Our target is an ACT domain-containing protein from Steroidobacteraceae.

The target sequence: MQVGNAAALRLKAVVEADPGALVRVLQFFQARNLIPRSVASERLGDEYLQIQIELDPTELADDGFRIVVSKINELPIVLAAVACD

The starting nanobody, numbered sequentially along its chain: QVQLQESGGGLVQAGDSLRLSCAASGRSISSYFMGWFRQAPGKEREFVAASGDFTFLADSVKGRFTISRNNAKNTVYLQMNSLKPEDTAVYYCVALERRGRGSFPSGDRERYWGQGTQVTVSS

Folding the sequences together gives this model.
Amino acid sequence: MQVGNAAALRLKAVVEADPGALVRVLQFFQARNLIPRSVASERLGDEYLQIQIELDPTELADDGFRIVVSKINELPIVLAAVACD
Amino acid sequence: QVQLQESGGGLVQAGDSLRLSCAASGRSISSYFMGWFRQAPGKEREFVAASGDFTFLADSVKGRFTISRNNAKNTVYLQMNSLKPEDTAVYYCVALERRGRGSFPSGDRERYWGQGTQVTVSS
């Protein structure tokens, strides 16, 4: 999916609630030399975390955001990740 | 370990509907977070829909696709309405083991994938 809004690129990831889950998601961005504009985590029920991430489009090459969303879905801890907006 | 087999793909026209099925064997789907991914030619595999305690849909398919499950038949379904050429892809069923808190420090959970079923939408 190509995001047409250059102001911000947003994704939402759902992971099982585990003390290490947020750290592993953040390590994904560290490995790609990306500094998210914002990261917000909240419990979704008793068993899940919902993690919302805004990225800066100036840090990504052409299909970079689509690739990021695809690759974050491949993380073993991630149940689902979707582009927002 | 769970084994997954997709069916129901095919060639359809834009605006048509298809229903994909994912039959599971070896384990009950109630033990898994079940979902669908798709991969278009030349693109990365992308998330489509998932069903667990909650239902999650990619924004690109909201309002058009519905995921459901029948525990008695050990089967997950993806109902795809108002199909568009950009929905053309191989659709994969996936099962992700559900685990309780504290399970991840010892290792990552396994993902189990089906073989895929081709959906082609012509205009």

Every structure and every change in binding here comes from computation, not measurement.

We begin with F54→H, L57→I and G107→L in the binder. F54, in CDR2, rests against the target's L44 and Y48, while L57 and G107 only graze its V82 and R24. This variant's predicted affinity sinks below that of the starting design. No reliable binding mode emerges, so we can only suspect that polar histidine suits that greasy patch poorly.

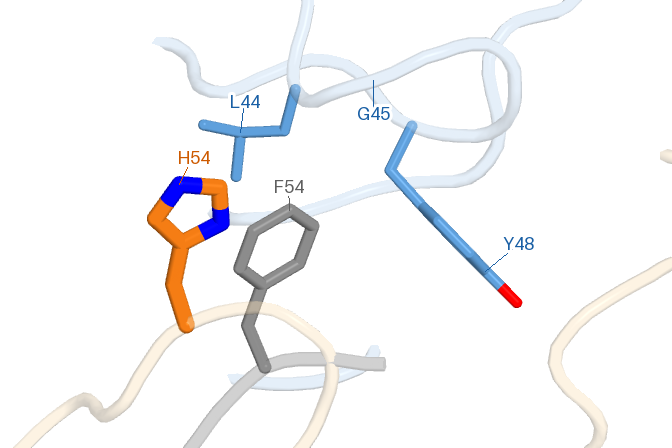
F54→H near target L44, G45 and Y48, with the old side chain gray, the new one orange and target residues blue. Throughout, dashed lines are the polar contacts of just the one model drawn; the description keeps to bonds found in a majority of the models.

Back at the start, we make G52→L and R111→K. G52, in CDR2, has no lasting contact, and R111, in CDR3, hydrogen-bonds to the target backbone at N73, L75 and V78. Here, predicted binding gets better. L52 settles against target Y48 and L79, and K111 keeps the bonds to N73 and V78. The added hydrophobic contact plausibly helps, though the mutations arrive together. Both carry forward, making this the current lead.

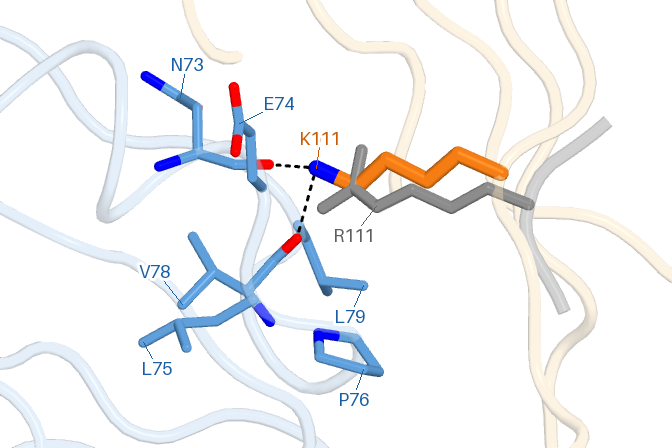
R111→K beside target N73, L75 and V78.

Next come F54→V, R98→K and R101→Y. F54 touches target Y48, R98 forms a salt bridge with E47, and R101 lies against P19. With these, modelled binding comes out weaker than for the current lead. No dependable placement is found, but shorter side chains at 54 and 98 may struggle to reach their partners.

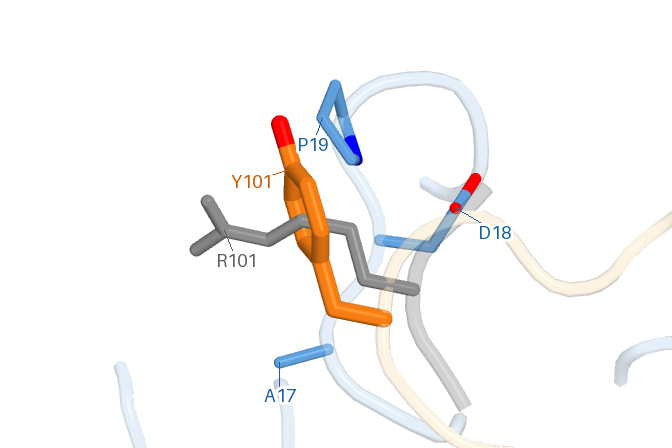
R101→Y near target A17, D18 and P19.

Now take D53→E, L96→A and R109→S. D53 hydrogen-bonds to target Y48, L96 leans on L79, and R109 pairs with E16. This variant is predicted to be a weaker binder than the current lead. E53 loses Y48 but stays near the like-charged E47, A96 hardly reaches L79, and S109 trades the salt bridge for contact with P76. Any of these losses could matter.

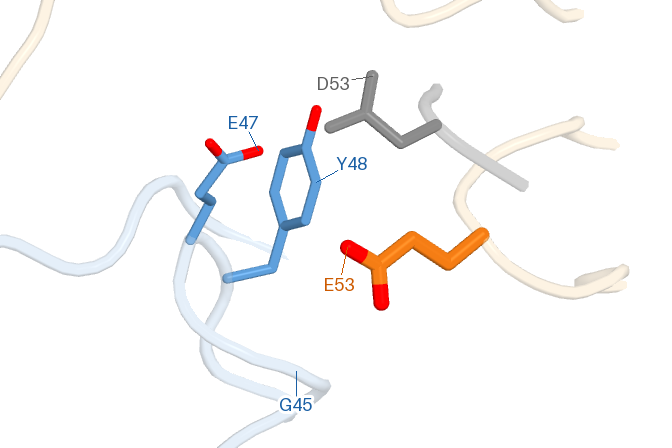
D53→E beside target G45, E47 and Y48.

Consider D53→G, F56→H and S106→G. D53 holds target Y48, F56 covers K12, V14, A80 and V82, and S106 brushes P76. The computed affinity falls below the current lead's. The complex is too uncertain to read, though histidine may be too polar for the largely hydrophobic strand surface under position 56.

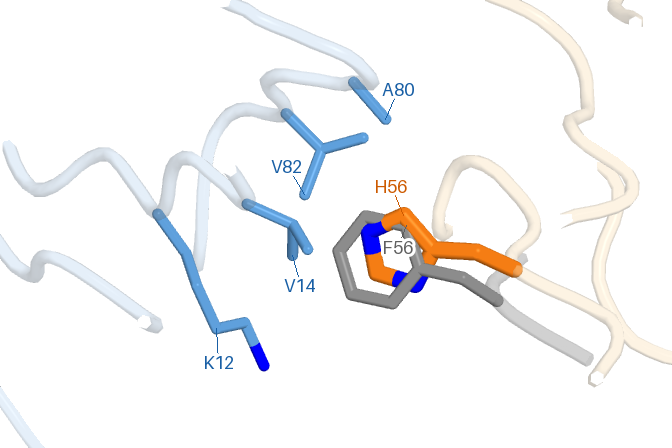
F56→H by target K12, V14, A80 and V82.

The next design has F33→H, D59→R and L96→K. F33, in CDR1, touches target E16, Y48 and L79; D59 sits near the like-charged D85; and L96 touches L79. Predicted binding gets far better. H33 keeps those neighbours and adds a hydrogen bond to E16, R59 forms a salt bridge with D85, and K96 bonds to the P76 backbone. Each seems to give a target oxygen a partner, though we cannot divide the credit. All three enter the current lead.

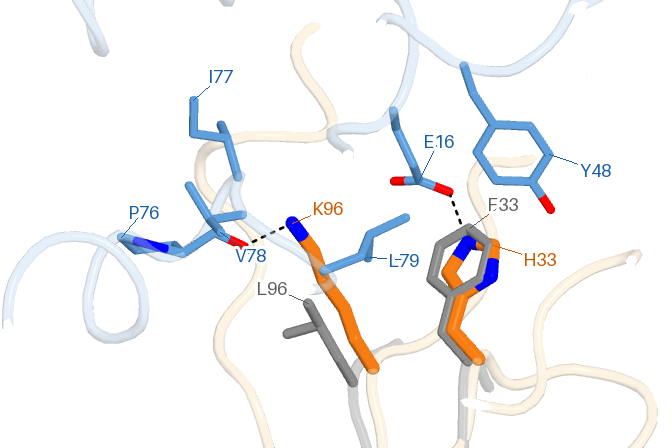
F33→H and L96→K with target E16, Y48, P76 and L79.

From there we try L52→H, F56→Q and K111→M. L52 and F56 cover the target's strands, and K111 bonds to its backbone at N73, L75 and V78. Modelled binding comes out far weaker than for the current lead. H52 keeps only L79 and Q56 only A80, while M111 loses the backbone bonds. The likely trouble is polar groups on a greasy surface, and a greasy group where a hydrogen-bond donor was.

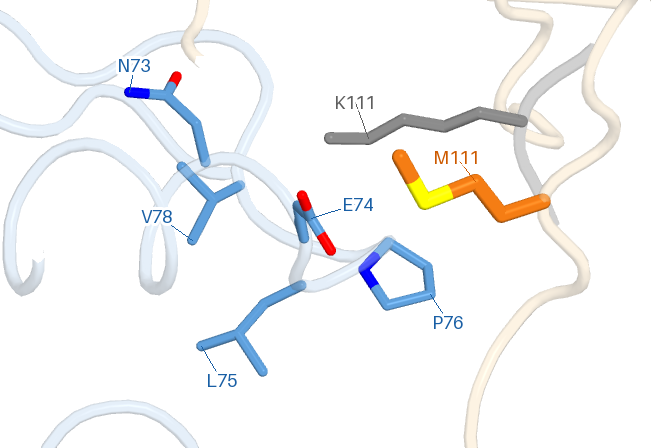
K111→M beside target N73, L75, P76 and V78.

What about L52→W and R109→M? L52 lies against target Y48 and L79, and R109 at this point just skims P76. This is predicted to be a much weaker binder than the current lead. W52 actually touches more, adding V14 and A80, but binder D53 loses its backbone bond to Y48, and M109 finds no stable partner. The bulky ring may push its neighbours out of place.

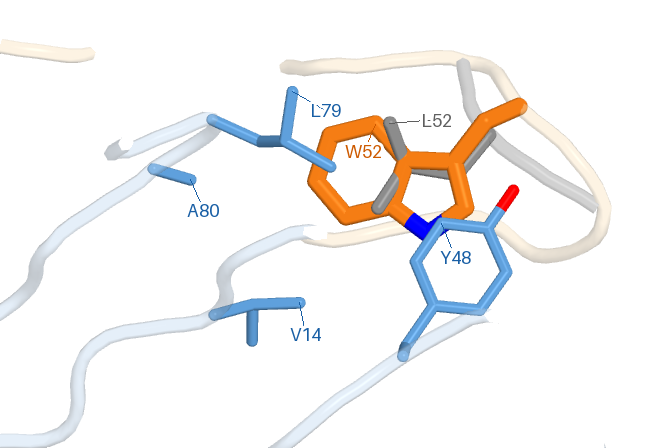
L52→W among target V14, Y48, L79 and A80.

In CDR3 we make G107→Q and D108→P. The backbone of G107 bonds to target D18, and D108 has a salt bridge with R24. Predicted affinity stays about level with the current lead, which we keep. Q107 makes no lasting contact, and P108 rests on P76. Either the old polar contacts are worth little, or the new packing offsets them.

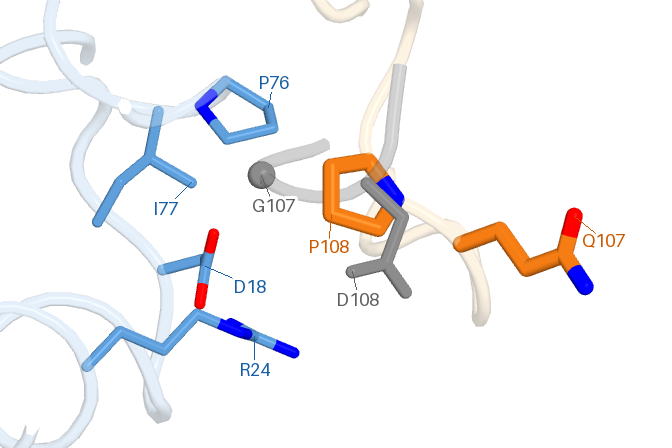
D108→P and G107→Q near target D18, R24 and P76.

Now we restore three starting residues with H33→F, R59→D and K111→R. H33 bonds to target E16, R59 pairs with D85, and K111 grips the backbone around L75. Computed binding gets far worse. F33 still packs but cannot make the hydrogen bond, D59 reaches the backbone of D85 but faces its negative charge, and R111 misses L75. Weaker pairing with the target's acids is a likely cost.

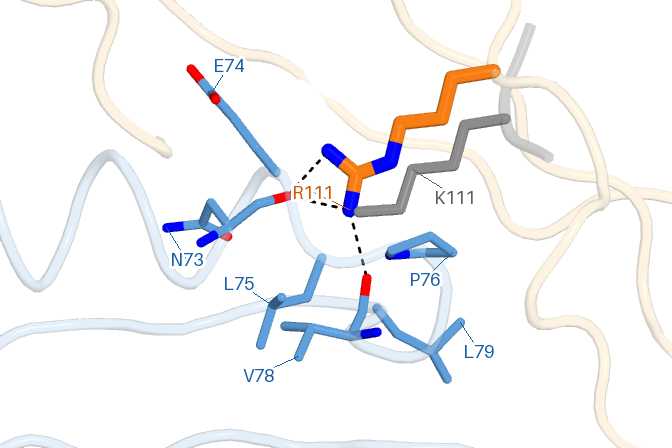
K111→R alongside target N73, L75 and V78.

Next are A50→F, R99→K and G107→D. A50 grazes target A80, R99 bonds to E16 and the A17 backbone, and G107 bonds to D18. Predicted binding comes out far weaker than for the current lead. F50 gains packing on L79 and A80, but the bonds to A17 and D18 go, as does binder D53's backbone bond to Y48. Crowding in CDR2, or a new acid near the target's acidic loop, could be responsible.

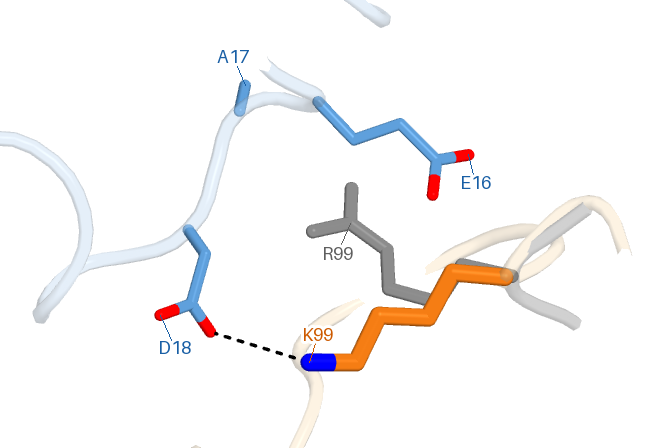
R99→K next to target E16, A17 and D18.

Then we have D53→S, S106→T and K111→R. D53 bonds to target Y48, S106 to D18, and K111 to the backbone at N73, L75 and V78. In predicted binding, this variant is much like the current lead, which stays. S53 keeps the backbone bond to Y48 and sheds the charge near E47, T106 touches E16 and D18, and R111 bonds only to N73. So arginine can be tolerated at 111, which hints that positions 33 and 59 drove the loss when it accompanied them.

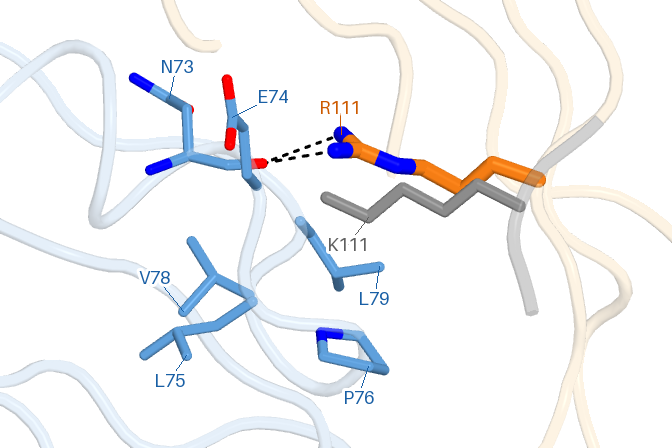
K111→R near target N73, P76 and V78.

Take D53→R, F56→Y and F104→Y. D53 holds target Y48 close to E47, F56 spans K12 to V82, and F104 lies on D18 and P19. The modelled affinity drops below the current lead's. R53 gains a salt bridge to E47 but gives up the Y48 hydrogen bonds, Y56 retains only V14 and A80, and Y104 drifts free. The new charge pair apparently cannot repay those losses.

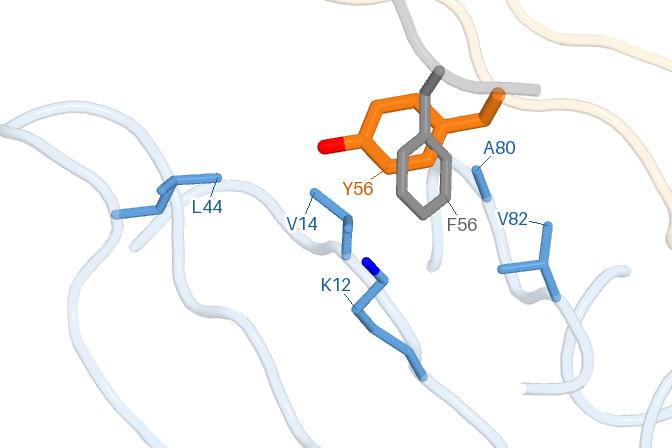
F56→Y over target V14, A80 and V82.

We turn to H33→N, P105→K and G107→M. H33 bonds to target E16 and packs against Y48 and L79, P105 skims D18, and G107 bonds to it. Predicted binding gets far worse. N33 bonds to E16 and Y48 but packs less, K105 finds no partner, and M107 lies on D18 and I77. Binder R98 also loses its bridge to E47, so removing the proline and glycine may have reshaped CDR3.

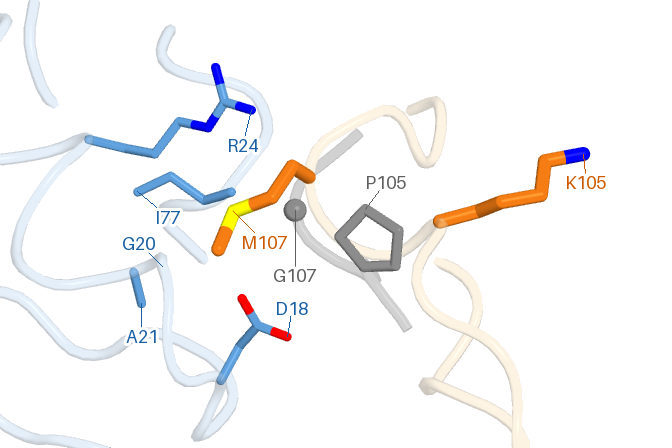
G107→M and P105→K near target D18, R24 and I77.

Here are F56→I, R101→G and F104→G. F56 covers target K12, V14, A80 and V82, R101 has no lasting contact, and F104 touches D18 and P19. Computed binding comes out stronger than for the current lead. I56 keeps V14, A80 and V82, and neither glycine engages the target. Elsewhere, binder R59 adds contacts with A83 and C84, and R99 forms a salt bridge with D18. Trimming bulk may let the loops seat better, though no mutation is isolated. With all three, this becomes the current lead.

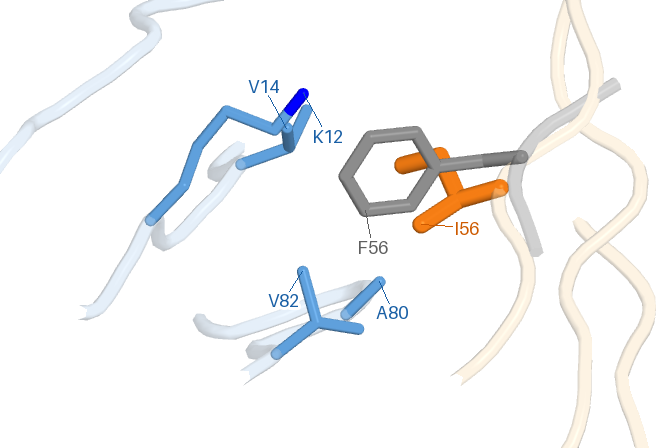
F56→I against target K12, V14, A80 and V82.

On that background we make L57→Y, R59→D and K96→L. L57 brushes target V82, R59 engages A83, C84 and D85, and K96 bonds to the P76 backbone. The prediction is a far weaker binder than the current lead. Y57 stays marginal, D59 only grazes A83, and L96 hardly meets P76 or L79. Losing the polar contacts of both basic residues is the likely cause.

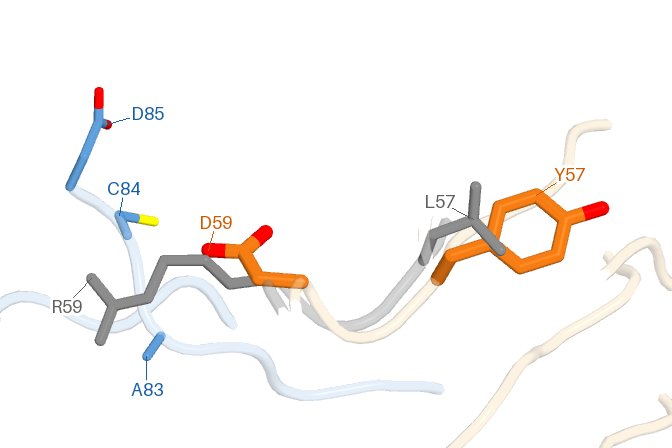
R59→D and L57→Y by target A83, C84 and D85.

Now consider L52→S and L57→I. L52 sits against target Y48 and L79, while L57 has just a glancing contact with V82. Predicted affinity sinks far below the current lead's. S52 hydrogen-bonds to Y48 but leaves L79, I57 loses touch, and binder D53's backbone bond to Y48 disappears. Since 57 contributes so little contact, the missing leucine at 52 is the stronger suspect.

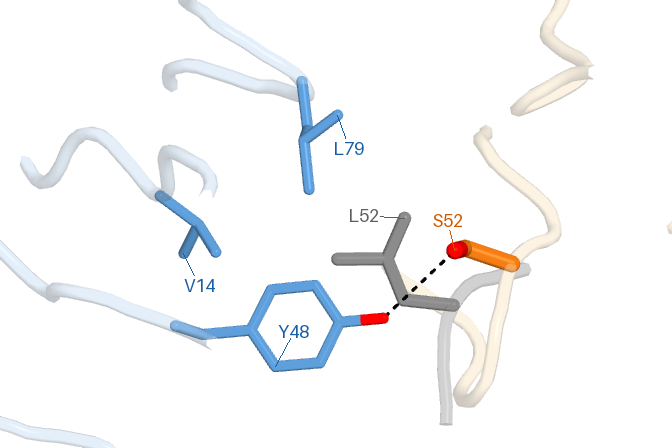
L52→S near target V14, Y48 and L79.

Another design combines L52→N, R99→L and S106→L. L52 touches target Y48 and L79, R99 engages E16, A17 and D18, and S106 now bonds to E16. Modelled binding gets far worse. N52 misses L79, L99 keeps only E16, and L106 merely brushes D18. Leucines cannot replace those side-chain bonds to the acidic stretch, which probably compounds the loss at 52.

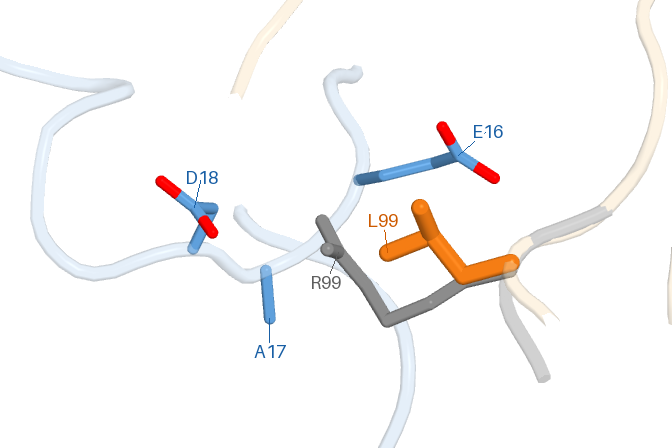
R99→L beside target E16, A17 and D18.

We also make L52→G, R59→D and S106→P. L52 packs against target Y48 and L79, R59 pairs with D85, and S106 bonds to E16. Predicted binding comes out far weaker than for the current lead. G52 scarcely reaches Y48, D59 faces a like charge in D85, and P106 shifts to D18 and I77. Lost packing, repulsion and a missing hydrogen bond may all contribute.

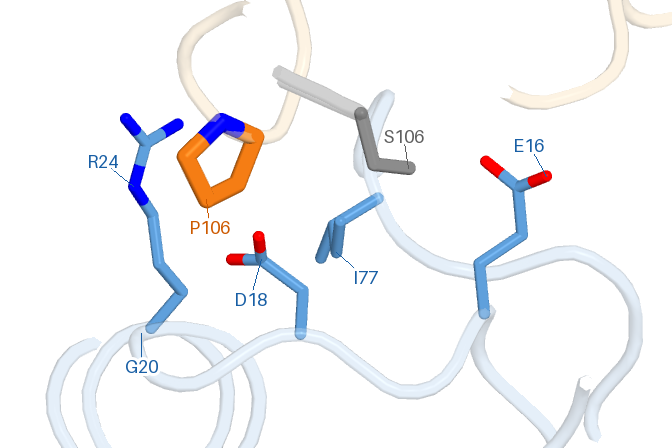
S106→P near target E16, D18 and I77.

The best design overall carries F33→H, G52→L, F56→I, D59→R, L96→K, R101→G, F104→G and R111→K. It has a confidently modelled interface and is predicted to bind far better than the start.

Its sequence: QVQLQESGGGLVQAGDSLRLSCAASGRSISSYHMGWFRQAPGKEREFVAASLDFTILARSVKGRFTISRNNAKNTVYLQMNSLKPEDTAVYYCVAKERRGGGSGPSGDREKYWGQGTQVTVSS

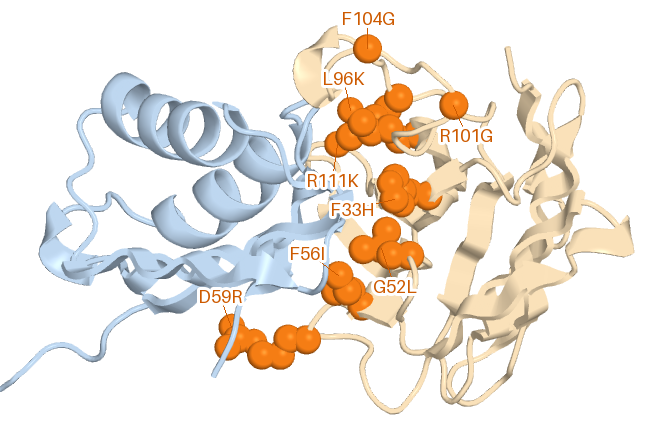
The whole final complex, with the target pale blue, the binder pale orange and side chains that differ from the start as orange spheres.

So what does this target want? Judging from mutations made in groups, the predictions favor well-fitted hydrophobic side chains over its strands: binder L52 against Y48 and L79, F54 against L44 and Y48, and I56 over V14, A80 and V82. Framework F37 and F47 add packing on the target's N73, A80 and V82.

Around that patch, they favor hydrogen-bond donors and positive charge. Binder H33 and S106 meet E16, R99 meets D18, R98 meets E47, and R59 meets D85. Basic residues at 96 and 111 serve the target backbone between N73 and V78, and a small polar residue at 53 holds Y48.

The predictions argue against an acid at 59, polar residues at 54 or 56, and anything tiny, polar or oversized at 52. Extra bulk deserves caution too, because more contact did not reliably bring stronger predicted binding, especially when nearby hydrogen bonds were lost.